The target was a vinculin-binding site-containing domain-containing protein from Euteleostomi.

Target sequence: MFVSSLQLDEGTSPEPEGSFVDYQTTMVKYSKAIAVTAQEMMTKSVTCPEELGCLASQVTTDYSQLALQGRLAAHTAEPEEIGFQIKTGVQELGHGCIFLVQKAGALQITPSDSYTKRELIECARTVTEKVLDCRRGLPSQ

Starting antibody Fv: VH: QVQLVQSGAEVKKPGSSVKVSCKASGGTFRVAAIHWVRQAPGQGLEWIGRIWPGLDKTNYNQKFKGRATITADKSTSTAYMELSSLRSEDTAVYYCARTDPFNYGALAYWGQGTLVTVSS VL: QIQLTQSPSSLSASVGDRVTITCSASSSQKWFYWYQQKPGKAPKAWIYYASNLLSGVPSRFSGSGSGTDYTLTISSLQPEDFATYYCQQLKKTTSTFGGGTKVEIK

Co-folded model of the target and the binder:
Amino acid sequence: MFVSSLQLDEGTSPEPEGSFVDYQTTMVKYSKAIAVTAQEMMTKSVTCPEELGCLASQVTTDYSQLALQGRLAAHTAEPEEIGFQIKTGVQELGHGCIFLVQKAGALQITPSDSYTKRELIECARTVTEKVLDCRRGLPSQ
Amino acid sequence: QVQLVQSGAEVKKPGSSVKVSCKASGGTFRVAAIHWVRQAPGQGLEWIGRIWPGLDKTNYNQKFKGRATITADKSTSTAYMELSSLRSEDTAVYYCARTDPFNYGALAYWGQGTLVTVSS
Amino acid sequence: QIQLTQSPSSLSASVGDRVTITCSASSSQKWFYWYQQKPGKAPKAWIYYASNLLSGVPSRFSGSGSGTDYTLTISSLQPEDFATYYCQQLKKTTSTFGGGTKVEIK
């Protein structure tokens, strides 16, 4: 009896406590943060490349949170359409974030390489476009 | 800047088929769902079906199962809806409409509509 | 099988009136949407997920509801609000629209 009670308490994680709206709202928050950081990375690639490592870490952290919230949102959505759309959009954004982080790392090694700067700028534009795709149909200001 | 542009109006005879196109621009076609909705003159909106271009997966209103076929061509970002065995009551404006991820399933983008007239 | 029952089918009201349109659904989840349509135009998404306004929708519009009963309310009717309003529900694999409510202004 004691062992079963302790095992249930310790072995049982709480079910997700948020609603779909909470998960989706949090996803939108992190998507906006990623877009802001991507824009800053474009600027810093020209002006201050040594800051790119911190910005790339911020993108990675924000994407990890967005992906977690996306899994929760997809799980709580009754219509299959909502879950599939969320998964696809999160995957597309993730591909963009991976390339952006990779180019930031490359530019930190060779800060004056104009070819790598152009590639980073294109990756950041791609991330911004994927964030906009994720936000269509919602209030924006 | 998502846009949906549909093919032009059609006049058809009973018993024939019609295929309406819906070309999407802007956004990523693979992450969208494309819905087809019709509206008979003076009537309400009627959902026909939906396609996921990324998965090539479709779902239909049971009323249209067996007559409606929804497809998509990812290389041209174009969805199609074909309705066979046309009757006069199929006279309607046919719309395509699009949702995107994170928009809670709202049909935020609509084509201009395609009038299909079925008469003898 | 289960359909959205939207009422009234039409109404006529004066500028400044409070207008309420109802829709009864078969699901308790809030996958419920409102659309505004003016004659000769495609519908416009108006309210999503039962209660959230689309961008550009005036704040006099609100959506509410729980369980099977959902409402769209216009707190002070304006001349530009004359239109037909449709509810929509997403089901697991399908979707349905209500029959519509035509709002006419005197």

All structures and binding effects were predicted computationally, not measured.

## Trial 1

Framework residue L:tyrosine 48, which had no steady target contact, was changed to phenylalanine (H: and L: mark the binder's sequentially numbered heavy and light chains; target residues are unprefixed). The variant was predicted to associate about as readily as the starting design, which remained the incumbent. L:Phe48 lay against Gly137 and Leu138, L:Asn52 met Pro139, and H:Tyr104 hydrogen-bonded to Gln24, without evident benefit.

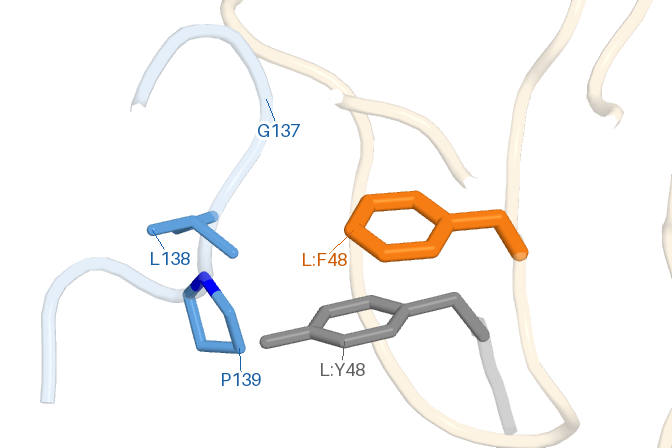
L:tyrosine 48 (gray) to phenylalanine (orange), with target residues Gly137, Leu138 and Pro139 (blue). Here and below, any dashes link polar atoms that lie close in one sampled model; a bond that most other predictions lack is treated as absent in the text.

## Trial 2

The binder received L:tryptophan 31 to phenylalanine and L:threonine 93 to arginine. The tryptophan, in CDR-L1, had covered Phe20, Ala77, Pro79 and Ile82; the threonine, in CDR-L3, had touched Glu80. What followed for predicted binding was a large impairment. No reliable pose emerged. The smaller ring may have underfilled a hydrophobic patch, but neither substitution was isolated.

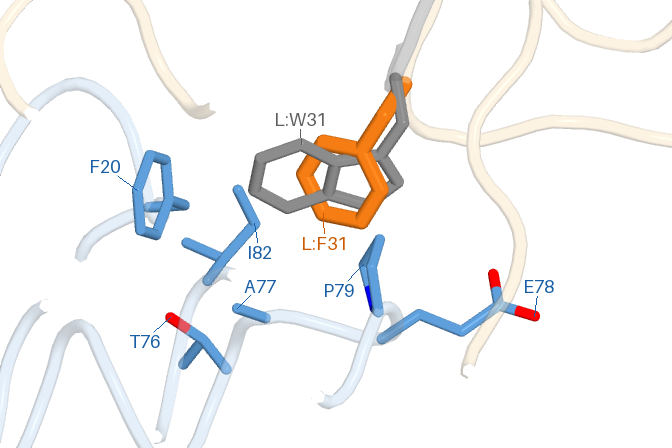
L:tryptophan 31 to phenylalanine, overlaid on the earlier pose near Phe20, Pro79 and Ile82.

## Trial 3

In CDR-L1, L:glutamine 29, which grazed Glu78, was changed to isoleucine. The prediction was a worse binder. Its placement was uncertain, and so slight an original contact did not explain the loss.

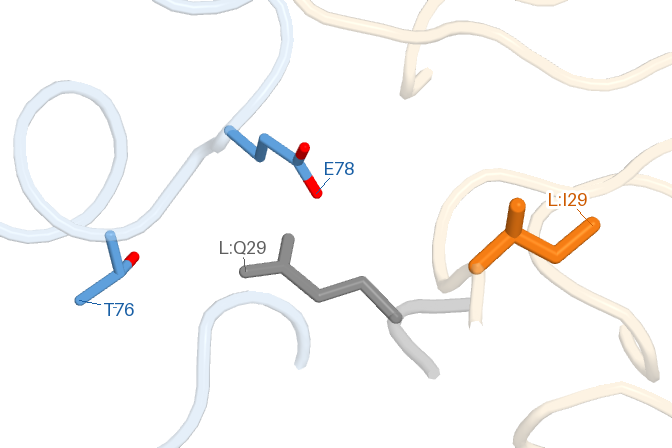
L:glutamine 29 to isoleucine, overlaid on the earlier pose near Thr76 and Glu78.

## Trial 4

L:tyrosine 49 to lysine replaced a CDR-L2 ring resting against Phe20 and Val21. Carrying this substitution, the modelled complex appeared far less stable than the incumbent. It had no dependable pose; a flexible, charged side chain probably suited these nonpolar neighbours poorly.

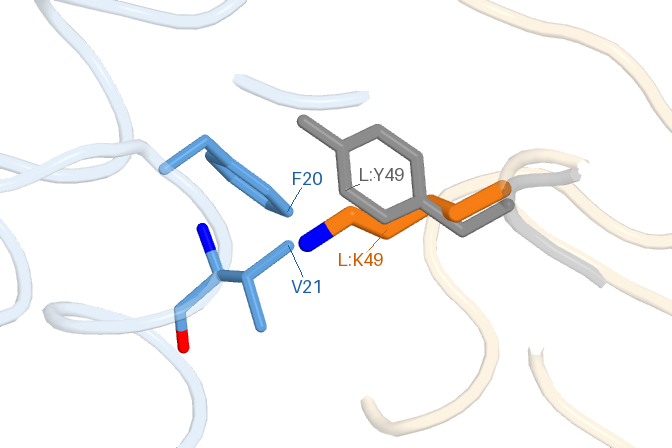
L:tyrosine 49 to lysine, overlaid on the earlier pose near Phe20 and Val21.

## Trial 5

In CDR-H3, H:threonine 99, hydrogen-bonded to Glu81 and Gln85, was changed to tyrosine. The variant was expected to associate about as readily as the incumbent and was not kept. The ring leaned on Glu81, which gained a hydrogen bond from the H:Ala33 backbone, perhaps offsetting the lost bonds.

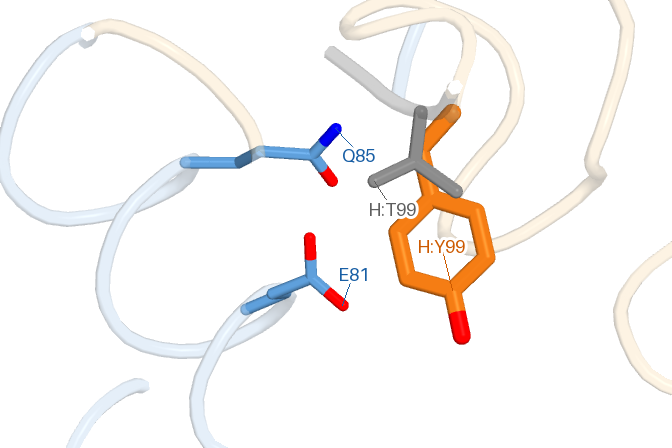
H:threonine 99 to tyrosine near Glu81 and Gln85, with the old binder superimposed.

## Trial 6

H:glycine 105 to alanine added a methyl group where CDR-H3 skimmed Ile82. Essentially no net effect on predicted binding followed, and the incumbent stood. The pose shifted and alanine only brushed Glu81 and Ile82, suggesting that it was accommodated without useful packing.

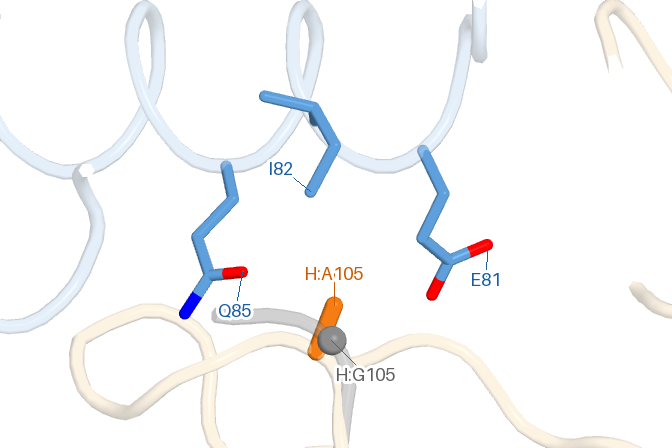
H:glycine 105 to alanine near Glu81, Ile82 and Gln85, with the old binder superimposed.

## Trial 7

L:tryptophan 31 to tyrosine altered the ring covering Phe20, Ala77, Pro79 and Ile82. The computed result was a far worse binder. No trustworthy pose was found, but the smaller, hydroxyl-bearing ring probably could not replace the indole's broad nonpolar face.

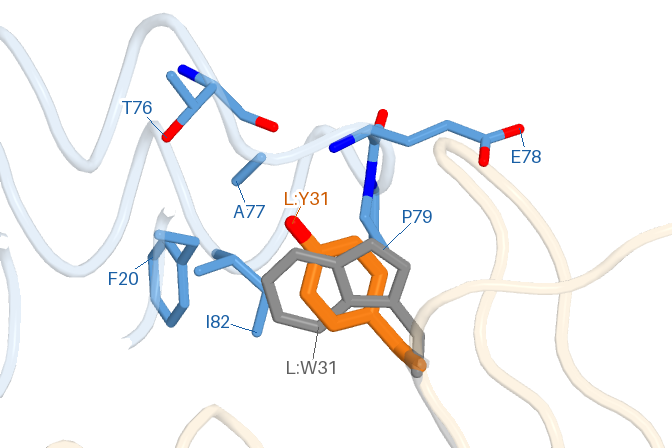
L:tryptophan 31 to tyrosine, overlaid on the earlier pose near Phe20, Pro79 and Ile82.

## Trial 8

In CDR-H3, H:asparagine 103, which lay against Gly137, was changed to tyrosine. With this substitution the modelled complex appeared more stable, and the variant became the incumbent. H:Tyr103 made no consistent target contact, while neighbouring H:Tyr104 gained a hydrogen bond to Gln24. The benefit may have come through loop conformation, since that same bond had brought no gain in trial 1.

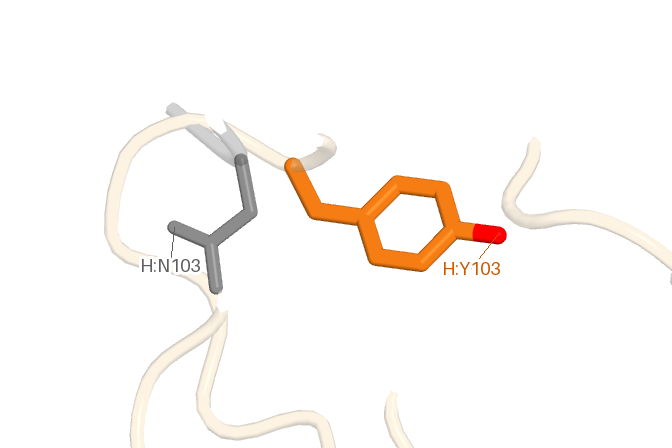
H:asparagine 103 to tyrosine, with no target residue close enough to be drawn.

## Trial 9

In CDR-H1, H:valine 31, lightly touching Gln85, Thr88 and Glu92, was changed to arginine. The variant was predicted to associate about as readily as the incumbent and was set aside. Arginine formed salt bridges with Glu92 and Asp133, and L:Gln29 settled against Glu78. Repulsion between the arginine and nearby Lys130 may have cancelled the gain.

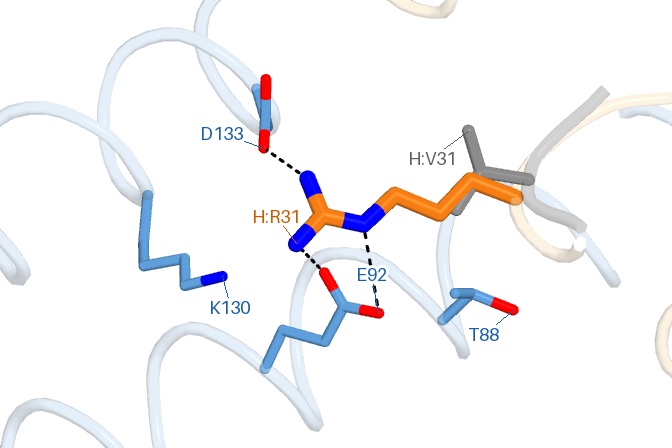
H:valine 31 to arginine, with Thr88, Glu92, Lys130 and Asp133.

## Trial 10

The binder was changed by H:glycine 105 to histidine, at a position then grazing Ile82 and Gln85. Predicted binding was severely impaired. The pose was unresolved; a site that tolerated alanine plausibly lacked room for an imidazole ring.

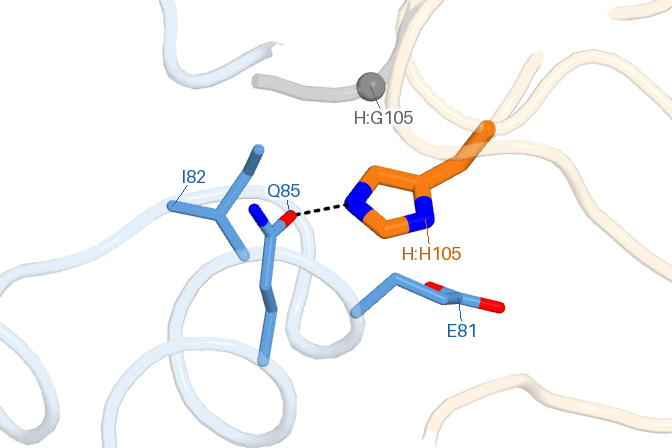
H:glycine 105 to histidine, with Glu81, Ile82 and Gln85.

## Trial 11

In CDR-H3, H:proline 101, resting on Gln85, was changed to leucine. The prediction was a poorer binder. Leucine reached Ile86 as well as Gln85, but H:Ala33 lost its packing against Glu81. Proline's restraint on the loop may have mattered more than the added contact.

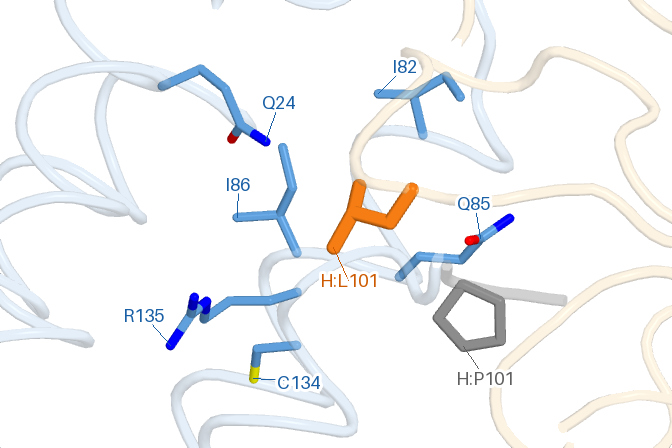
H:proline 101 to leucine, with Ile82, Gln85 and Ile86.

## Trial 12

H:tyrosine 104 to glutamate was paired with L:serine 55 to tyrosine. H:Tyr104, in CDR-H3, had packed against Phe20, Gln24 and Leu138 and hydrogen-bonded to Gln24 and the Arg136 backbone; the CDR-L2 serine had no persistent contact. Carrying both, the modelled complex appeared far less stable than the incumbent. No pose was convincing. Replacing a well-packed ring with a carboxylate was the likelier cause, though neither substitution was tested alone.

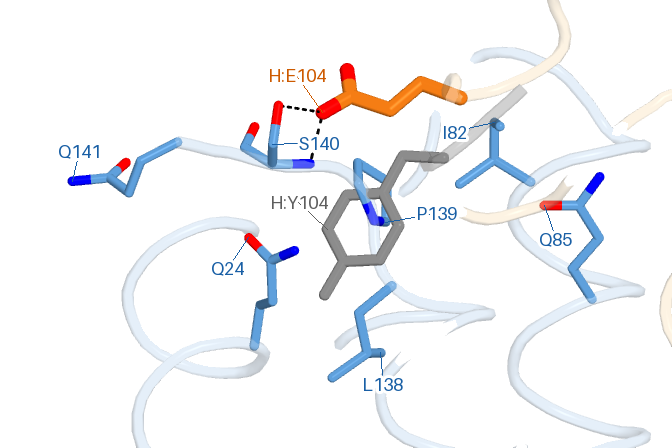
H:tyrosine 104 to glutamate, with Gln24, Ile82 and Leu138.

## Trial 13

In CDR-L3, L:lysine 92 was changed to tyrosine. It had lain against Glu80, their backbones joined by a hydrogen bond. The variant was predicted to associate far less readily than the incumbent. Its contacts were indeterminate, but the ring may have disturbed that backbone pairing, and losing a positive charge beside acidic residues may also have hurt.

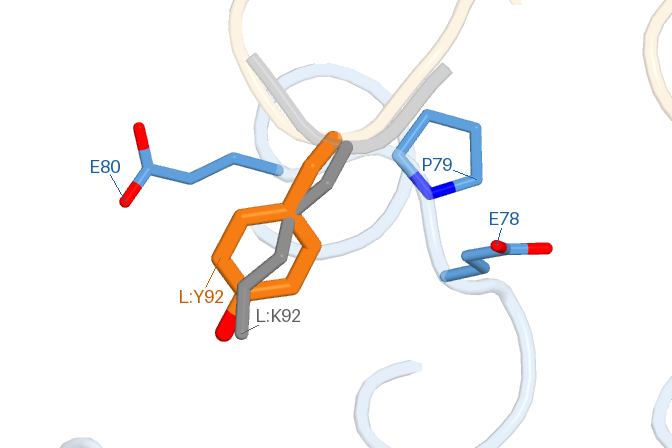
L:lysine 92 to tyrosine, with Glu78, Pro79 and Glu80.

## Trial 14

L:tryptophan 31 to tyrosine was repeated with H:Tyr103 present, the indole still covering Phe20, Ala77, Pro79 and Ile82. A large impairment of predicted binding again followed. The binder could not be placed reliably, and the likely reason remained lost hydrophobic coverage.

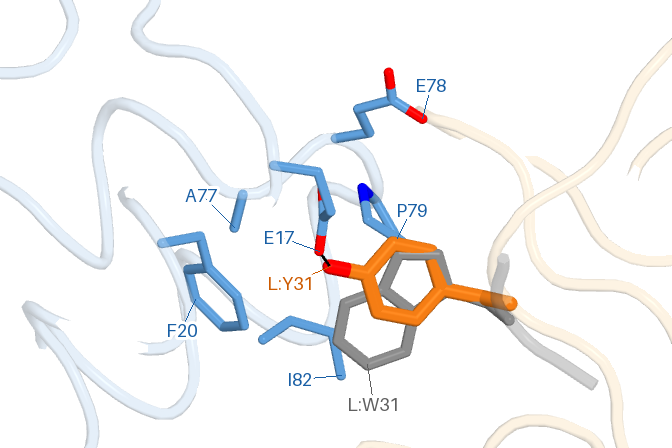
L:tryptophan 31 to tyrosine, with Phe20, Ala77, Pro79 and Ile82.

## Trial 15

H:tryptophan 52 to arginine accompanied L:tyrosine 33 to proline. The CDR-H2 tryptophan had contacted Glu81, Phe84 and Gln85; the CDR-L1 tyrosine had just reached Ile82. The computed result was a much worse binder. No credible pose emerged. Charge beside Phe84, a proline-distorted light-chain backbone, or both could have been responsible.

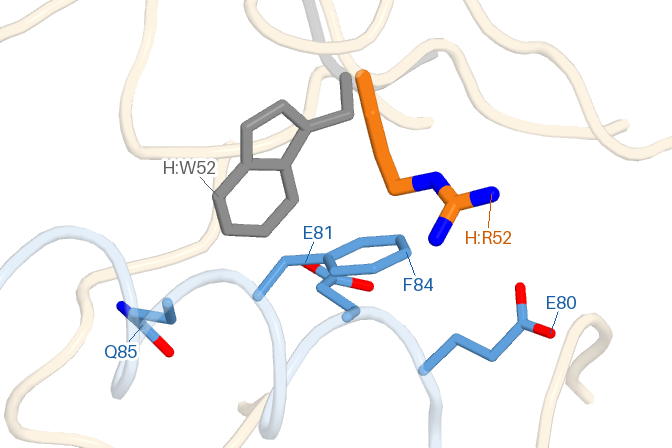
H:tryptophan 52 to arginine, overlaid on the earlier pose near Glu81, Phe84 and Gln85.

## Trial 16

H:phenylalanine 102 to glycine was combined with L:lysine 91 to glycine. In the incumbent, the CDR-H3 phenylalanine rested on Arg136, and the CDR-L3 lysine brushed Glu78 and Pro79. With both substitutions the modelled complex appeared more stable, and this variant became the incumbent.

H:Gly102 only grazed Asp133, as L:Gly91 did Pro79. However, H:Val31 now packed against Thr88 and L:Leu90 against Ile82, and the H:Pro101 backbone hydrogen-bonded to Gln85, although H:Thr99 lost its bond to Glu81. Removing bulk may have let neighbouring residues seat better, but neither substitution could be credited separately.

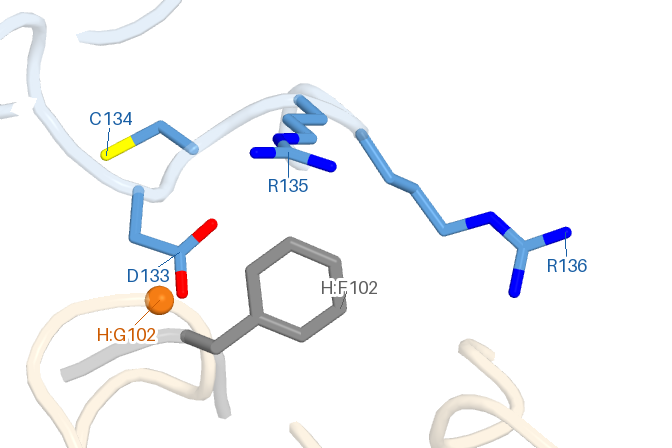
H:phenylalanine 102 to glycine, with Asp133, Cys134, Arg135 and Arg136.

## Trial 17

H:tryptophan 52, still against Glu81, Phe84 and Gln85, was changed to isoleucine. The variant was predicted to associate more readily than the incumbent and replaced it. Isoleucine retained the Glu81 and Phe84 contacts. Gln85 exchanged its hydrogen bond with H:Pro101 for bonds with H:Thr99 and the H:Val31 backbone, H:Tyr103 met Arg136, and H:Arg50 lost packing against Glu81. A compact hydrophobic side chain probably covered Phe84 while letting nearby loops adjust.

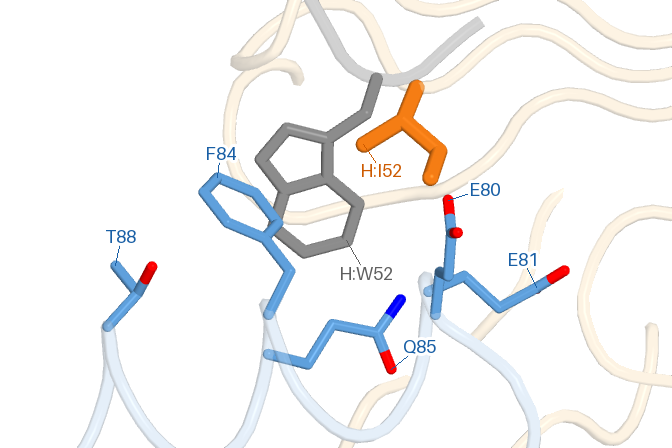
H:tryptophan 52 to isoleucine, with Glu81, Phe84 and Gln85.

## Best design and target preferences

The best design carried H:tryptophan 52 to isoleucine, H:phenylalanine 102 to glycine, H:asparagine 103 to tyrosine and L:lysine 91 to glycine. It was predicted to bind far better than the start, with a confidently modelled interface.

Final sequence: VH: QVQLVQSGAEVKKPGSSVKVSCKASGGTFRVAAIHWVRQAPGQGLEWIGRIIPGLDKTNYNQKFKGRATITADKSTSTAYMELSSLRSEDTAVYYCARTDPGYYGALAYWGQGTLVTVSS VL: QIQLTQSPSSLSASVGDRVTITCSASSSQKWFYWYQQKPGKAPKAWIYYASNLLSGVPSRFSGSGSGTDYTLTISSLQPEDFATYYCQQLGKTTSTFGGGTKVEIK

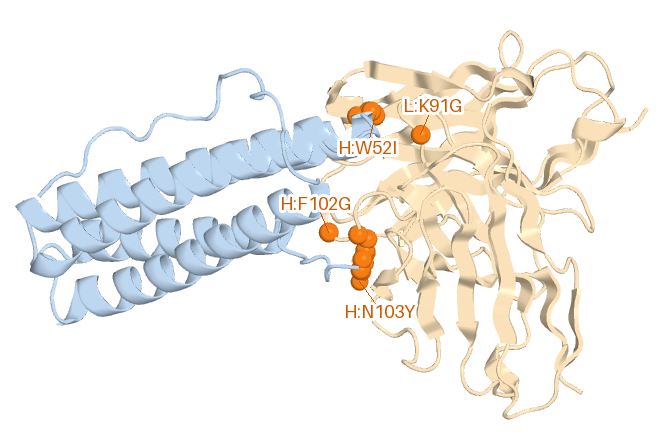
The final complex, with the target pale blue, the binder pale orange and side chains differing from the start as orange spheres.

The predictions favored aromatic residues over the target's nonpolar surface: tryptophan at L:31 against Phe20, Pro79 and Ile82, tyrosine at L:49 against Val21 and Leu138, and probably tyrosine at H:104, which combined packing with hydrogen bonds. At H:52, beside Phe84, they preferred isoleucine to tryptophan.

The favored design met the target's helical glutamates with polar partners. H:His35 and H:Arg50 engaged Glu81, and H:Lys57 engaged Glu80, though none of these was varied. L:Lys92 also held Glu80 through its backbone. Within the loops, the predictions favored proline at H:101, tyrosine at H:103, a small residue at H:105, and glycines at H:102 and L:91 taken together.

They disfavored smaller rings at L:31, charge against the nonpolar surface, histidine at H:105, tyrosine at L:92 and isoleucine at L:29. Added contacts alone, even salt bridges, did not ensure better predicted binding.